Q: The target is an IDEAL domain-containing protein from Bacilli, with this sequence: MGNLIVADQKGIQFQCLSHGYKKENLVCHSLFLKQGELLTITNRKKYIVNVGWFILIQTNNNIEEFVFVEELEEALNNEQIMDEIDCMLKISSISYYLDQSLVSRNKEEFLKFSALRNELAFLYEQLSGKVLIES

The starting design is a 90-residue minibinder: SNDRYKDVLNDKEMRVLKRLAEYAAYADMNGVPLEDSVKRTKEILAEEGFSKEELLEMIRRVAKIRPPPAKPLVRIANEVYGEDYSYLLN

A model of the two together, with the target as the first chain:
């Protein structure tokens, strides 16, 4: 699993395993990551009976946490966190709406989507180290 | 790489997906005219030996596990092949 970036402007909160090995003695805590923070999903998993899977993530501050997998998958599906491919495809998706706003001559929508696209391009560059615009 | 894509796509499909996504983002950010971007996208598919059928099947599988990125992929296919493949998102 490659690097991921928090894309949601409000950040994201995950429930993380503190200790315990079954539902009756499970203790969890919250981890908050702000927009632009990086995380890597590792191959280390733990299964908690009657609760589900937790997977170890690493943040760019060298914090390691076992995160509830269902929340991680939901975050990906809601585009709250993204990998490189997600970012690139999302950028092209916003540009479609930019084109539509020009056809409809809606200046407010154009400025809004232009700002969103620039924000995503910035996040992509932070995640990938690559630049999308030729100079 | 993303583990969710690796569960669904083979190495060729992953390579093609990355190339298509990268070019689509580049073309849109740099204002490449549609005719030119479609031509370049067709060249990428040809260089990879990636057929229309392979692309549509890849999009169908992506849509099942990662709906958000499937939508721009359908648009790419629509632009390249001149038909509406939105049914792949259902």
């Amino acid at each position: 699993m490659g690097n991921l970036i928090v894309a949601d402007q409000k950040g994201i909160q995950f429930q993380c395993l503190s200790h315990g090995y079954k539902k009756e003695n499970l203790v969890c805590h919250s981890l908050f990551l702000k927009q632009g923070e990086l995380l890597t999903i590792t191959n280390r998993k733990k299964y908690i009976v009657n609760v589900g899977w937790f997977i170890l993530i690493q943040t760019n501050n060298n914090i390691e946490e076992f995160v509830f997998v269902e929340e991680l998958e939901e975050a990906l599906n809601n585009e709250q966190i993204m990998d490189e491919i997600d970012c690139m495809l999302k950028i092209s998706s916003i540009s479609y709406y930019l084109d539509q706003s020009l056809v409809s001559r809606n200046k407010e929508e154009f400025l809004k989507f232009s700002a969103l696209r620039n924000e995503l391009a910035f996040l992509y560059e932070q995640l990938s180290g690559k630049v999308l615009i030729e100079s | 790489s993303n583990d969710r894509y690796k569960d669904v796509l083979n190495d060729k499909e992953m390579r093609v997906l990355k190339r298509l996504a990268e070019y689509a983002a580049y073309a849109d950010m740099n204002g490449v005219p549609l005719e030119d971007s479609v031509k370049r996208t067709k060249e990428i598919l040809a260089e990879e030996g990636f057929s229309k059928e392979e692309l549509l099947e890849m999009i169908r599988r992506v849509a099942k596990i990662r709906p958000p990125p499937a939508k721009p992929l359908v648009r790419i296919a629509n632009e390249v092949y001149g038909e509406d493949y939105s049914y792949l998102l259902n």

Where do the two meet?

A: The binder's first helix lies against a helical stretch of the target that includes Ile85, Met88, Leu89 and Ile91, and it reaches the target's loop at Leu132 to Glu134. The binder's fourth helix also meets target Leu89 and Ser92, while its N-terminal loop lies near target Leu76 and Asp83. All structures here are modeled, and the effects on binding are estimates that no experiment has tested.

Q: With that design as the baseline, what does alanine 25 to isoleucine do in the binder's first helix?

A: It is predicted to be strongly deleterious. Ala25 nestles among target Met88, Ile91 and Leu132. Isoleucine loses Ile91, as does binder Met29, and binder Tyr26 and Asp28 also give up some packing. The larger side chain probably pushes this part of the helix away from the target.

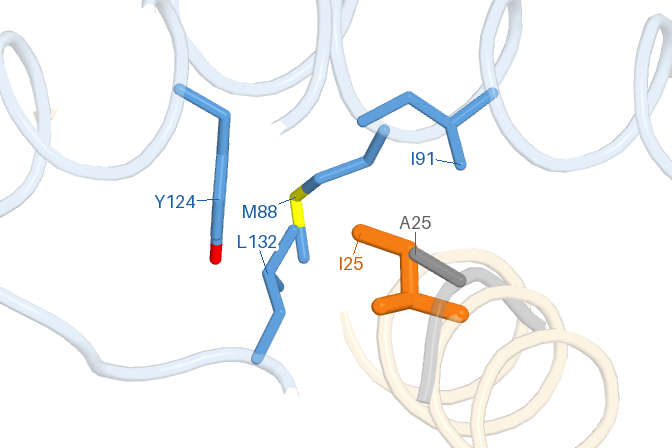
Alanine 25 to isoleucine, with the old side chain in gray, the new one in orange, and target Met88, Ile91 and Leu132 in blue. Each close-up shows one of several predicted models, with close polar atoms joined by dashes; the description keeps to bonds found in a majority of the models.

Q: What about alanine 21 to tyrosine, one turn earlier?

A: That gives a poorer predicted binder. Ala21 rests against target Met88 and Leu89. Tyrosine keeps both and adds target Ile85, and the binder gains some contacts nearby, but its Asp3, Asp28 and Pro68 lose packing farther away. Making room for the ring may shift the whole binder.

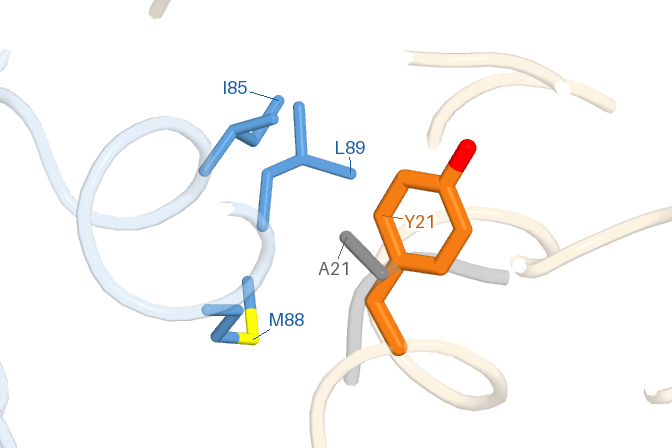
Alanine 21 to tyrosine, beside target Ile85, Met88 and Leu89.

Q: And glutamate 22 to valine, next door?

A: This mutation is predicted to be harmful. Either side chain touches target Met88. Elsewhere, binder Arg4 gains contact with target Asp83, while binder Asn30 loses its hydrogen bond to the backbone of target Glu134. That loss may contribute, as may valine's lower preference for helices.

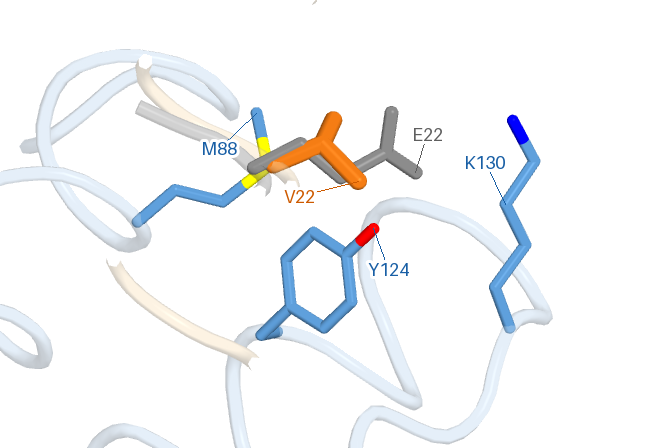
Glutamate 22 to valine, with target Met88, Tyr124 and Lys130.

Q: How does alanine 21 to arginine fare?

A: It is a far poorer predicted binder. The variant cannot be placed reliably on the target, so its contacts are unknown. A long, charged side chain is plausibly a bad match for the nonpolar spot that alanine occupies against target Met88 and Leu89.

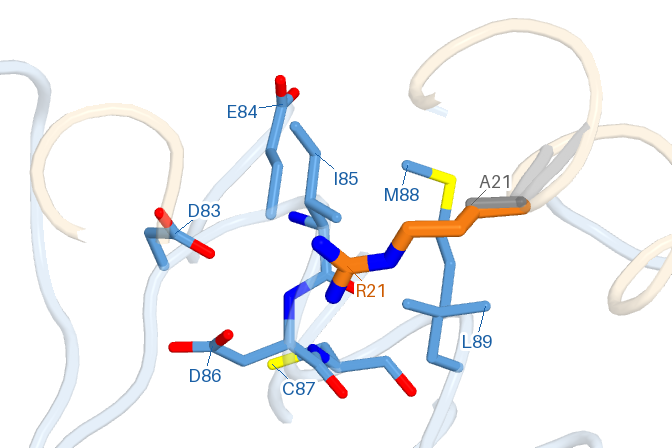
Alanine 21 to arginine, laid onto the baseline's pose beside target residues Asp83 through Leu89.

Q: In the binder's fourth helix, what comes of proline 72 to valine?

A: The step is predicted to be neutral, so the starting design remains the baseline. Valine touches target Leu89 and Ser93 just as proline does, and binder Asp28 gains a hydrogen bond to target Ser92. One compact nonpolar side chain seems able to stand in for the other.

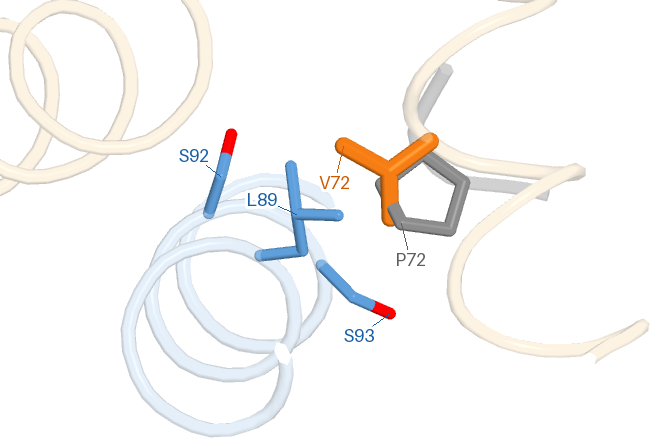
Proline 72 to valine, near target Leu89, Ser92 and Ser93.

Q: Back in the first helix, what about methionine 29 to aspartate?

A: It is predicted to be very harmful. Met29 spreads across target Ile91, Arg117, Ala121, Leu132 and Ile133. Aspartate forms a salt bridge with Arg117 but retains packing only against Leu132, and binder Asn30 loses its hydrogen bonds to the backbone of target Leu132 and Glu134. A charge pair apparently cannot replace a long, flexible hydrophobic side chain here.

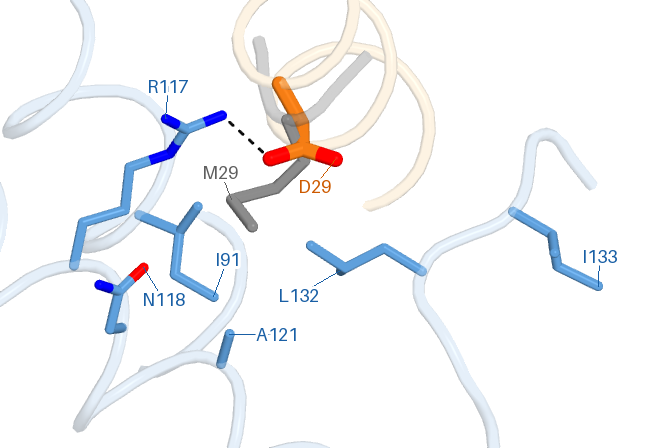
Methionine 29 to aspartate, among target Ile91, Arg117, Ala121, Leu132 and Ile133.

Q: What does arginine 4 to serine do in the N-terminal loop?

A: It is predicted to be beneficial, and this variant becomes the baseline. Arg4 leans on target Leu76, whereas serine makes no consistent contact in this step. Binder Arg66 now reaches Leu76 and binder Asp28 hydrogen-bonds to target Ser92, although binder Asp3 stops packing against target Met1. The benefit may be indirect, with removal of a long side chain letting other residues settle.

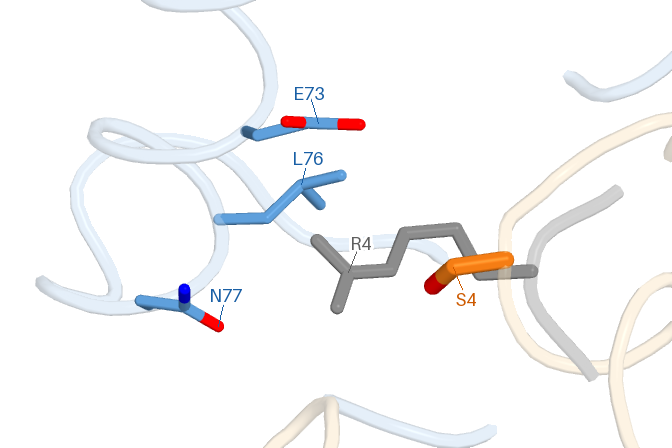
Arginine 4 to serine, beside target Glu73, Leu76 and Asn77.

Q: On that baseline, how does alanine 25 to aspartate compare?

A: The result is a poorer predicted binder, so alanine stays. Aspartate still touches target Met88 and Leu132 but loses Ile91. Surrounding polar links go too: binder Glu22's salt bridge to target Lys130, and the hydrogen bonds from binder Tyr26 and Asp28 to target Glu134 and Arg117, respectively. Placing a charge among hydrophobic side chains is probably costly.

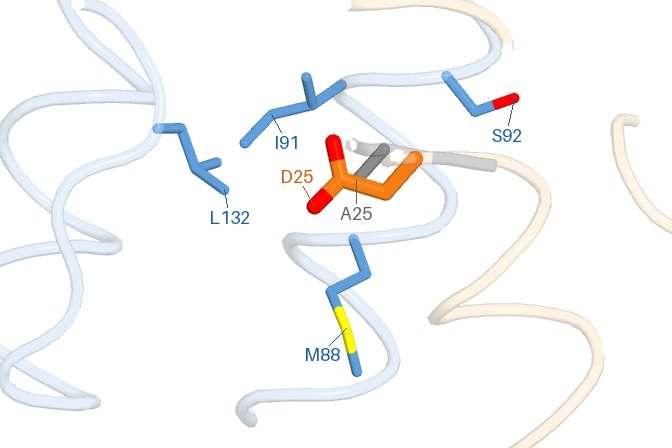
Alanine 25 to aspartate, with target Met88, Ile91, Ser92 and Leu132.

Q: And aspartate 3 to leucine, in the N-terminal loop?

A: This makes a better predicted binder, and Leu3 joins Ser4 in the baseline. Asp3 sits close to target Asp83, another negative charge. Leucine instead nestles against target Ile41 and Ile55, on strands, and Leu72 and Glu73, in a helix. Binder Tyr5 also gains packing against target Asp83 and Asp86, while binder Asp28 trades some hydrogen bonding for contact with target Ile91. The gain probably comes from covering a hydrophobic patch and relieving repulsion, though this step cannot separate the two.

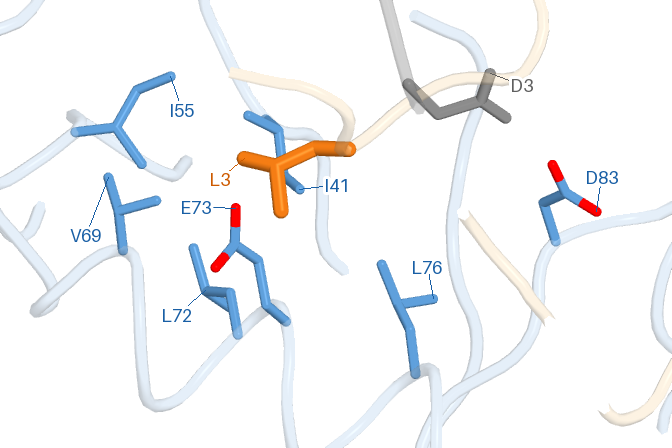
Aspartate 3 to leucine, with target Ile41, Ile55, Leu72, Glu73 and Asp83.

Q: What happens with proline 72 to threonine?

A: Predicted binding is about the same, and proline is kept. Both residues touch target Leu89, and contacts elsewhere shift in both directions. Threonine's methyl group may be enough to maintain this modest contact.

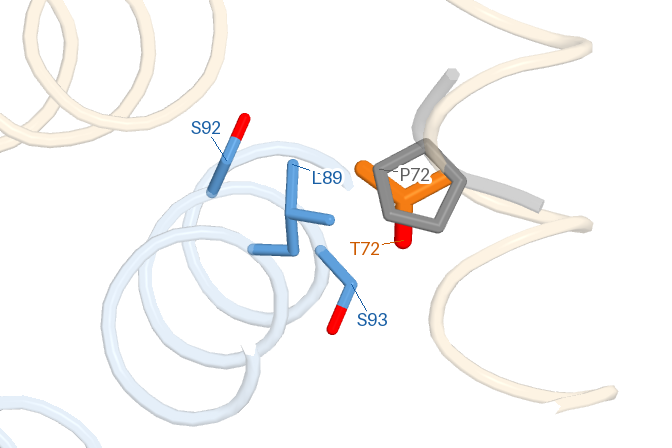
Proline 72 to threonine, near target Leu89, Ser92 and Ser93.

Q: How about alanine 21 to phenylalanine?

A: It is predicted to be severely deleterious. The ring keeps alanine's contacts with target Met88 and Leu89 and adds Ser92. Other contacts appear along the helix, but binder Ala25 and Asp28 both lose target Ile91. As with tyrosine, the extra bulk may change how the helix sits, so touching more residues need not mean a better fit.

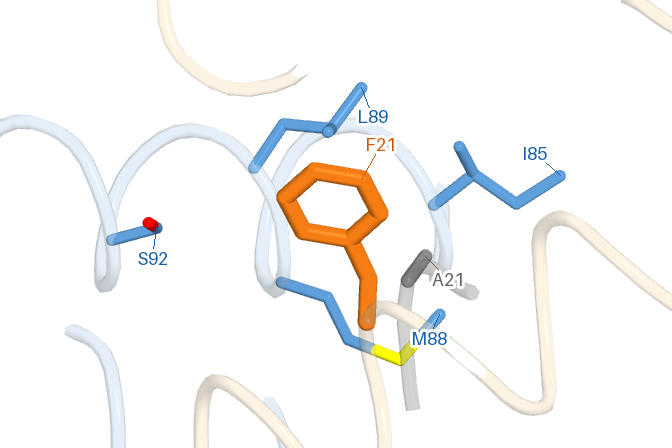
Alanine 21 to phenylalanine, beside target Ile85, Met88, Leu89 and Ser92.

Q: What does alanine 25 to valine do?

A: It is predicted to be harmless but offers no clear gain, so the baseline stands. Valine preserves alanine's contacts with target Met88, Ile91 and Leu132. Binder Tyr26 loses target Glu134, while binder Asp28 and Arg75 gain contacts. The site seems to accept a little more nonpolar bulk, with isoleucine perhaps past the limit, although that mutation is judged against a different baseline.

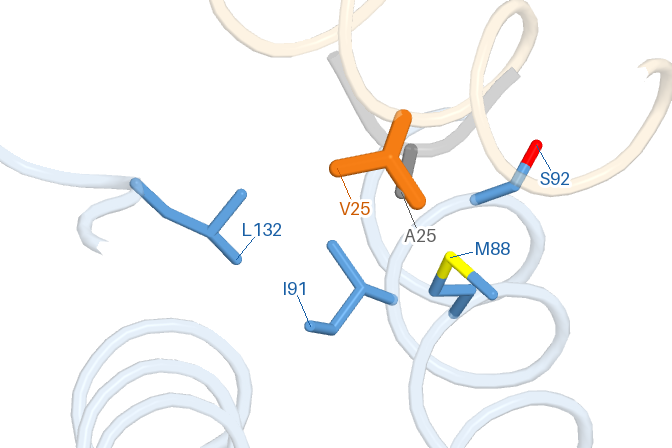
Alanine 25 to valine, among target Met88, Ile91, Ser92 and Leu132.

Q: And serine 1 to phenylalanine, at the tip of the N-terminal loop?

A: This step is predicted to be neutral and is not carried forward. Serine only grazes target Lys45, Val69 and Glu73, whereas phenylalanine lies against target Lys45, Trp53, Ile55 and Val69. The contacts do not explain why the added packing brings no benefit.

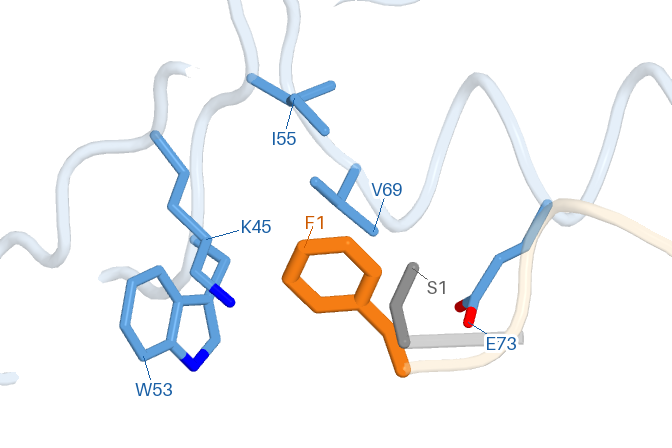
Serine 1 to phenylalanine, with target Lys45, Trp53, Ile55, Val69 and Glu73.

Q: What is the effect of alanine 21 to tryptophan?

A: A much poorer predicted binder results. Tryptophan touches target Met88 and Leu89, as alanine does, but binder Asp28 loses its packing against target Ile91 and Ser92 and its hydrogen bond to the backbone of target Ser95. Together with tyrosine, arginine and phenylalanine, this suggests that the helices approach too closely here for a large side chain.

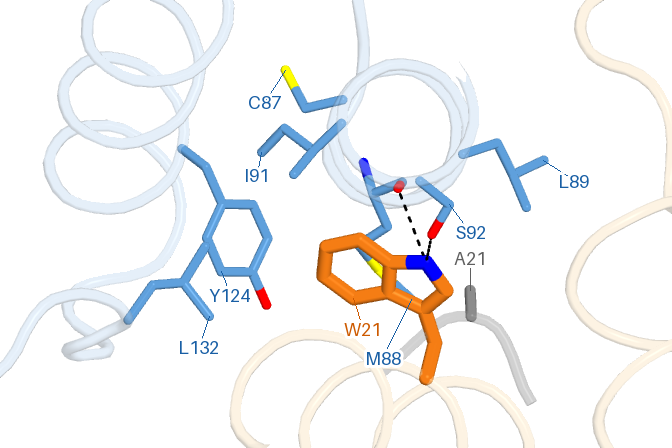
Alanine 21 to tryptophan, beside target Met88, Leu89, Ile91 and Ser92.

Q: In the fourth helix, what about arginine 75 to asparagine?

A: The mutation is predicted to be harmless, and the baseline is unchanged. Arg75 hydrogen-bonds to both the side chain and backbone of target Ser92, while asparagine finds no lasting partner. Those bonds apparently add little, perhaps because water can satisfy the same groups.

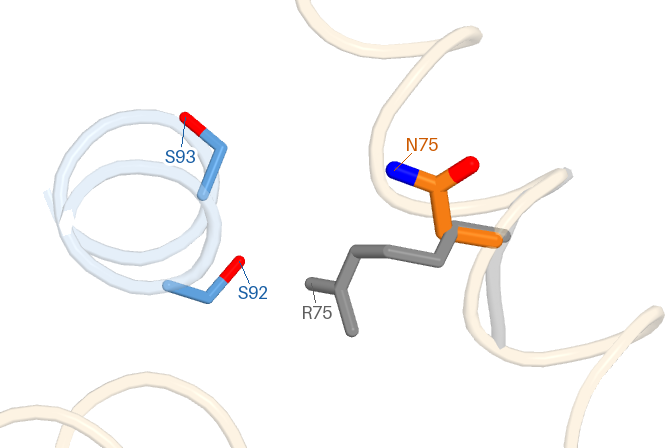
Arginine 75 to asparagine, near target Ser92 and Ser93.

Q: How does proline 72 to valine fare with Leu3 and Ser4 in the binder?

A: It is again predicted to be neutral, so proline remains. Valine keeps the contact with target Leu89. Binder Leu3 gains target Leu76, while binder Ala25 loses target Ile91 and binder Pro69 loses Leu89. Position 72 appears tolerant of the compact side chains tried.

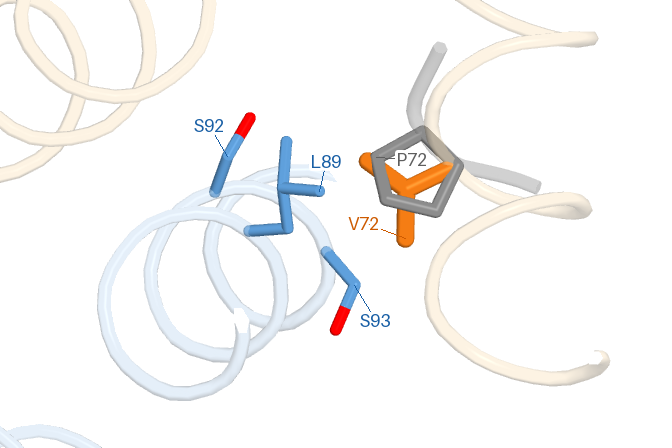
Proline 72 to valine, with target Leu89, Ser92 and Ser93.

Q: Which design is best overall?

A: The one carrying aspartate 3 to leucine and arginine 4 to serine. It is a far better predicted binder than the start, and its interface is modeled with confidence. Its sequence is: SNLSYKDVLNDKEMRVLKRLAEYAAYADMNGVPLEDSVKRTKEILAEEGFSKEELLEMIRRVAKIRPPPAKPLVRIANEVYGEDYSYLLN

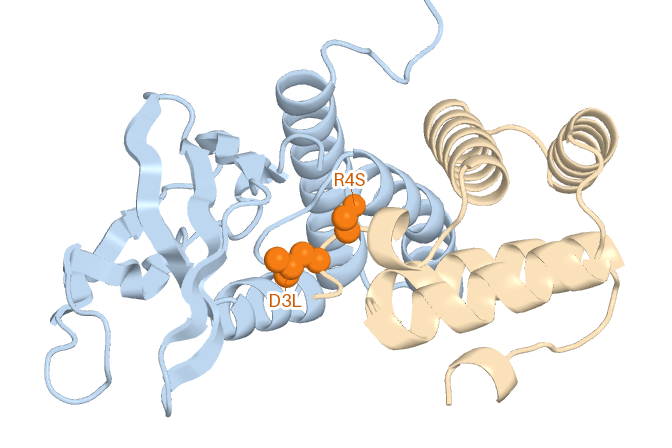
The whole complex, with the target in pale blue, the binder in pale orange, and binder Leu3 and Ser4 as orange spheres.

Q: What does this target want from a binder?

A: The predictions favor a first helix that sits close against target Met88, Leu89 and Ile91. That means alanine at binder position 21, a small nonpolar residue such as alanine or valine at 25, and a long hydrophobic side chain like methionine at 29. Polar binder residues surround this core: Glu22, preferred over valine, pairs with target Lys130, Asp28 pairs with target Arg117, and Asn30 hydrogen-bonds to the target's loop backbone, though no mutation tests Asp28 or Asn30 directly.

In the binder's N-terminal loop, the predictions favor leucine at 3, covering target Ile41, Ile55 and Leu72, and serine over arginine at 4. Binder positions 1, 72 and 75 are largely indifferent to the mutations tried. The choices predicted to weaken binding are a large side chain at 21, isoleucine at 25, and a negative charge at 3, 25 or 29, where the target offers mostly hydrophobic surface.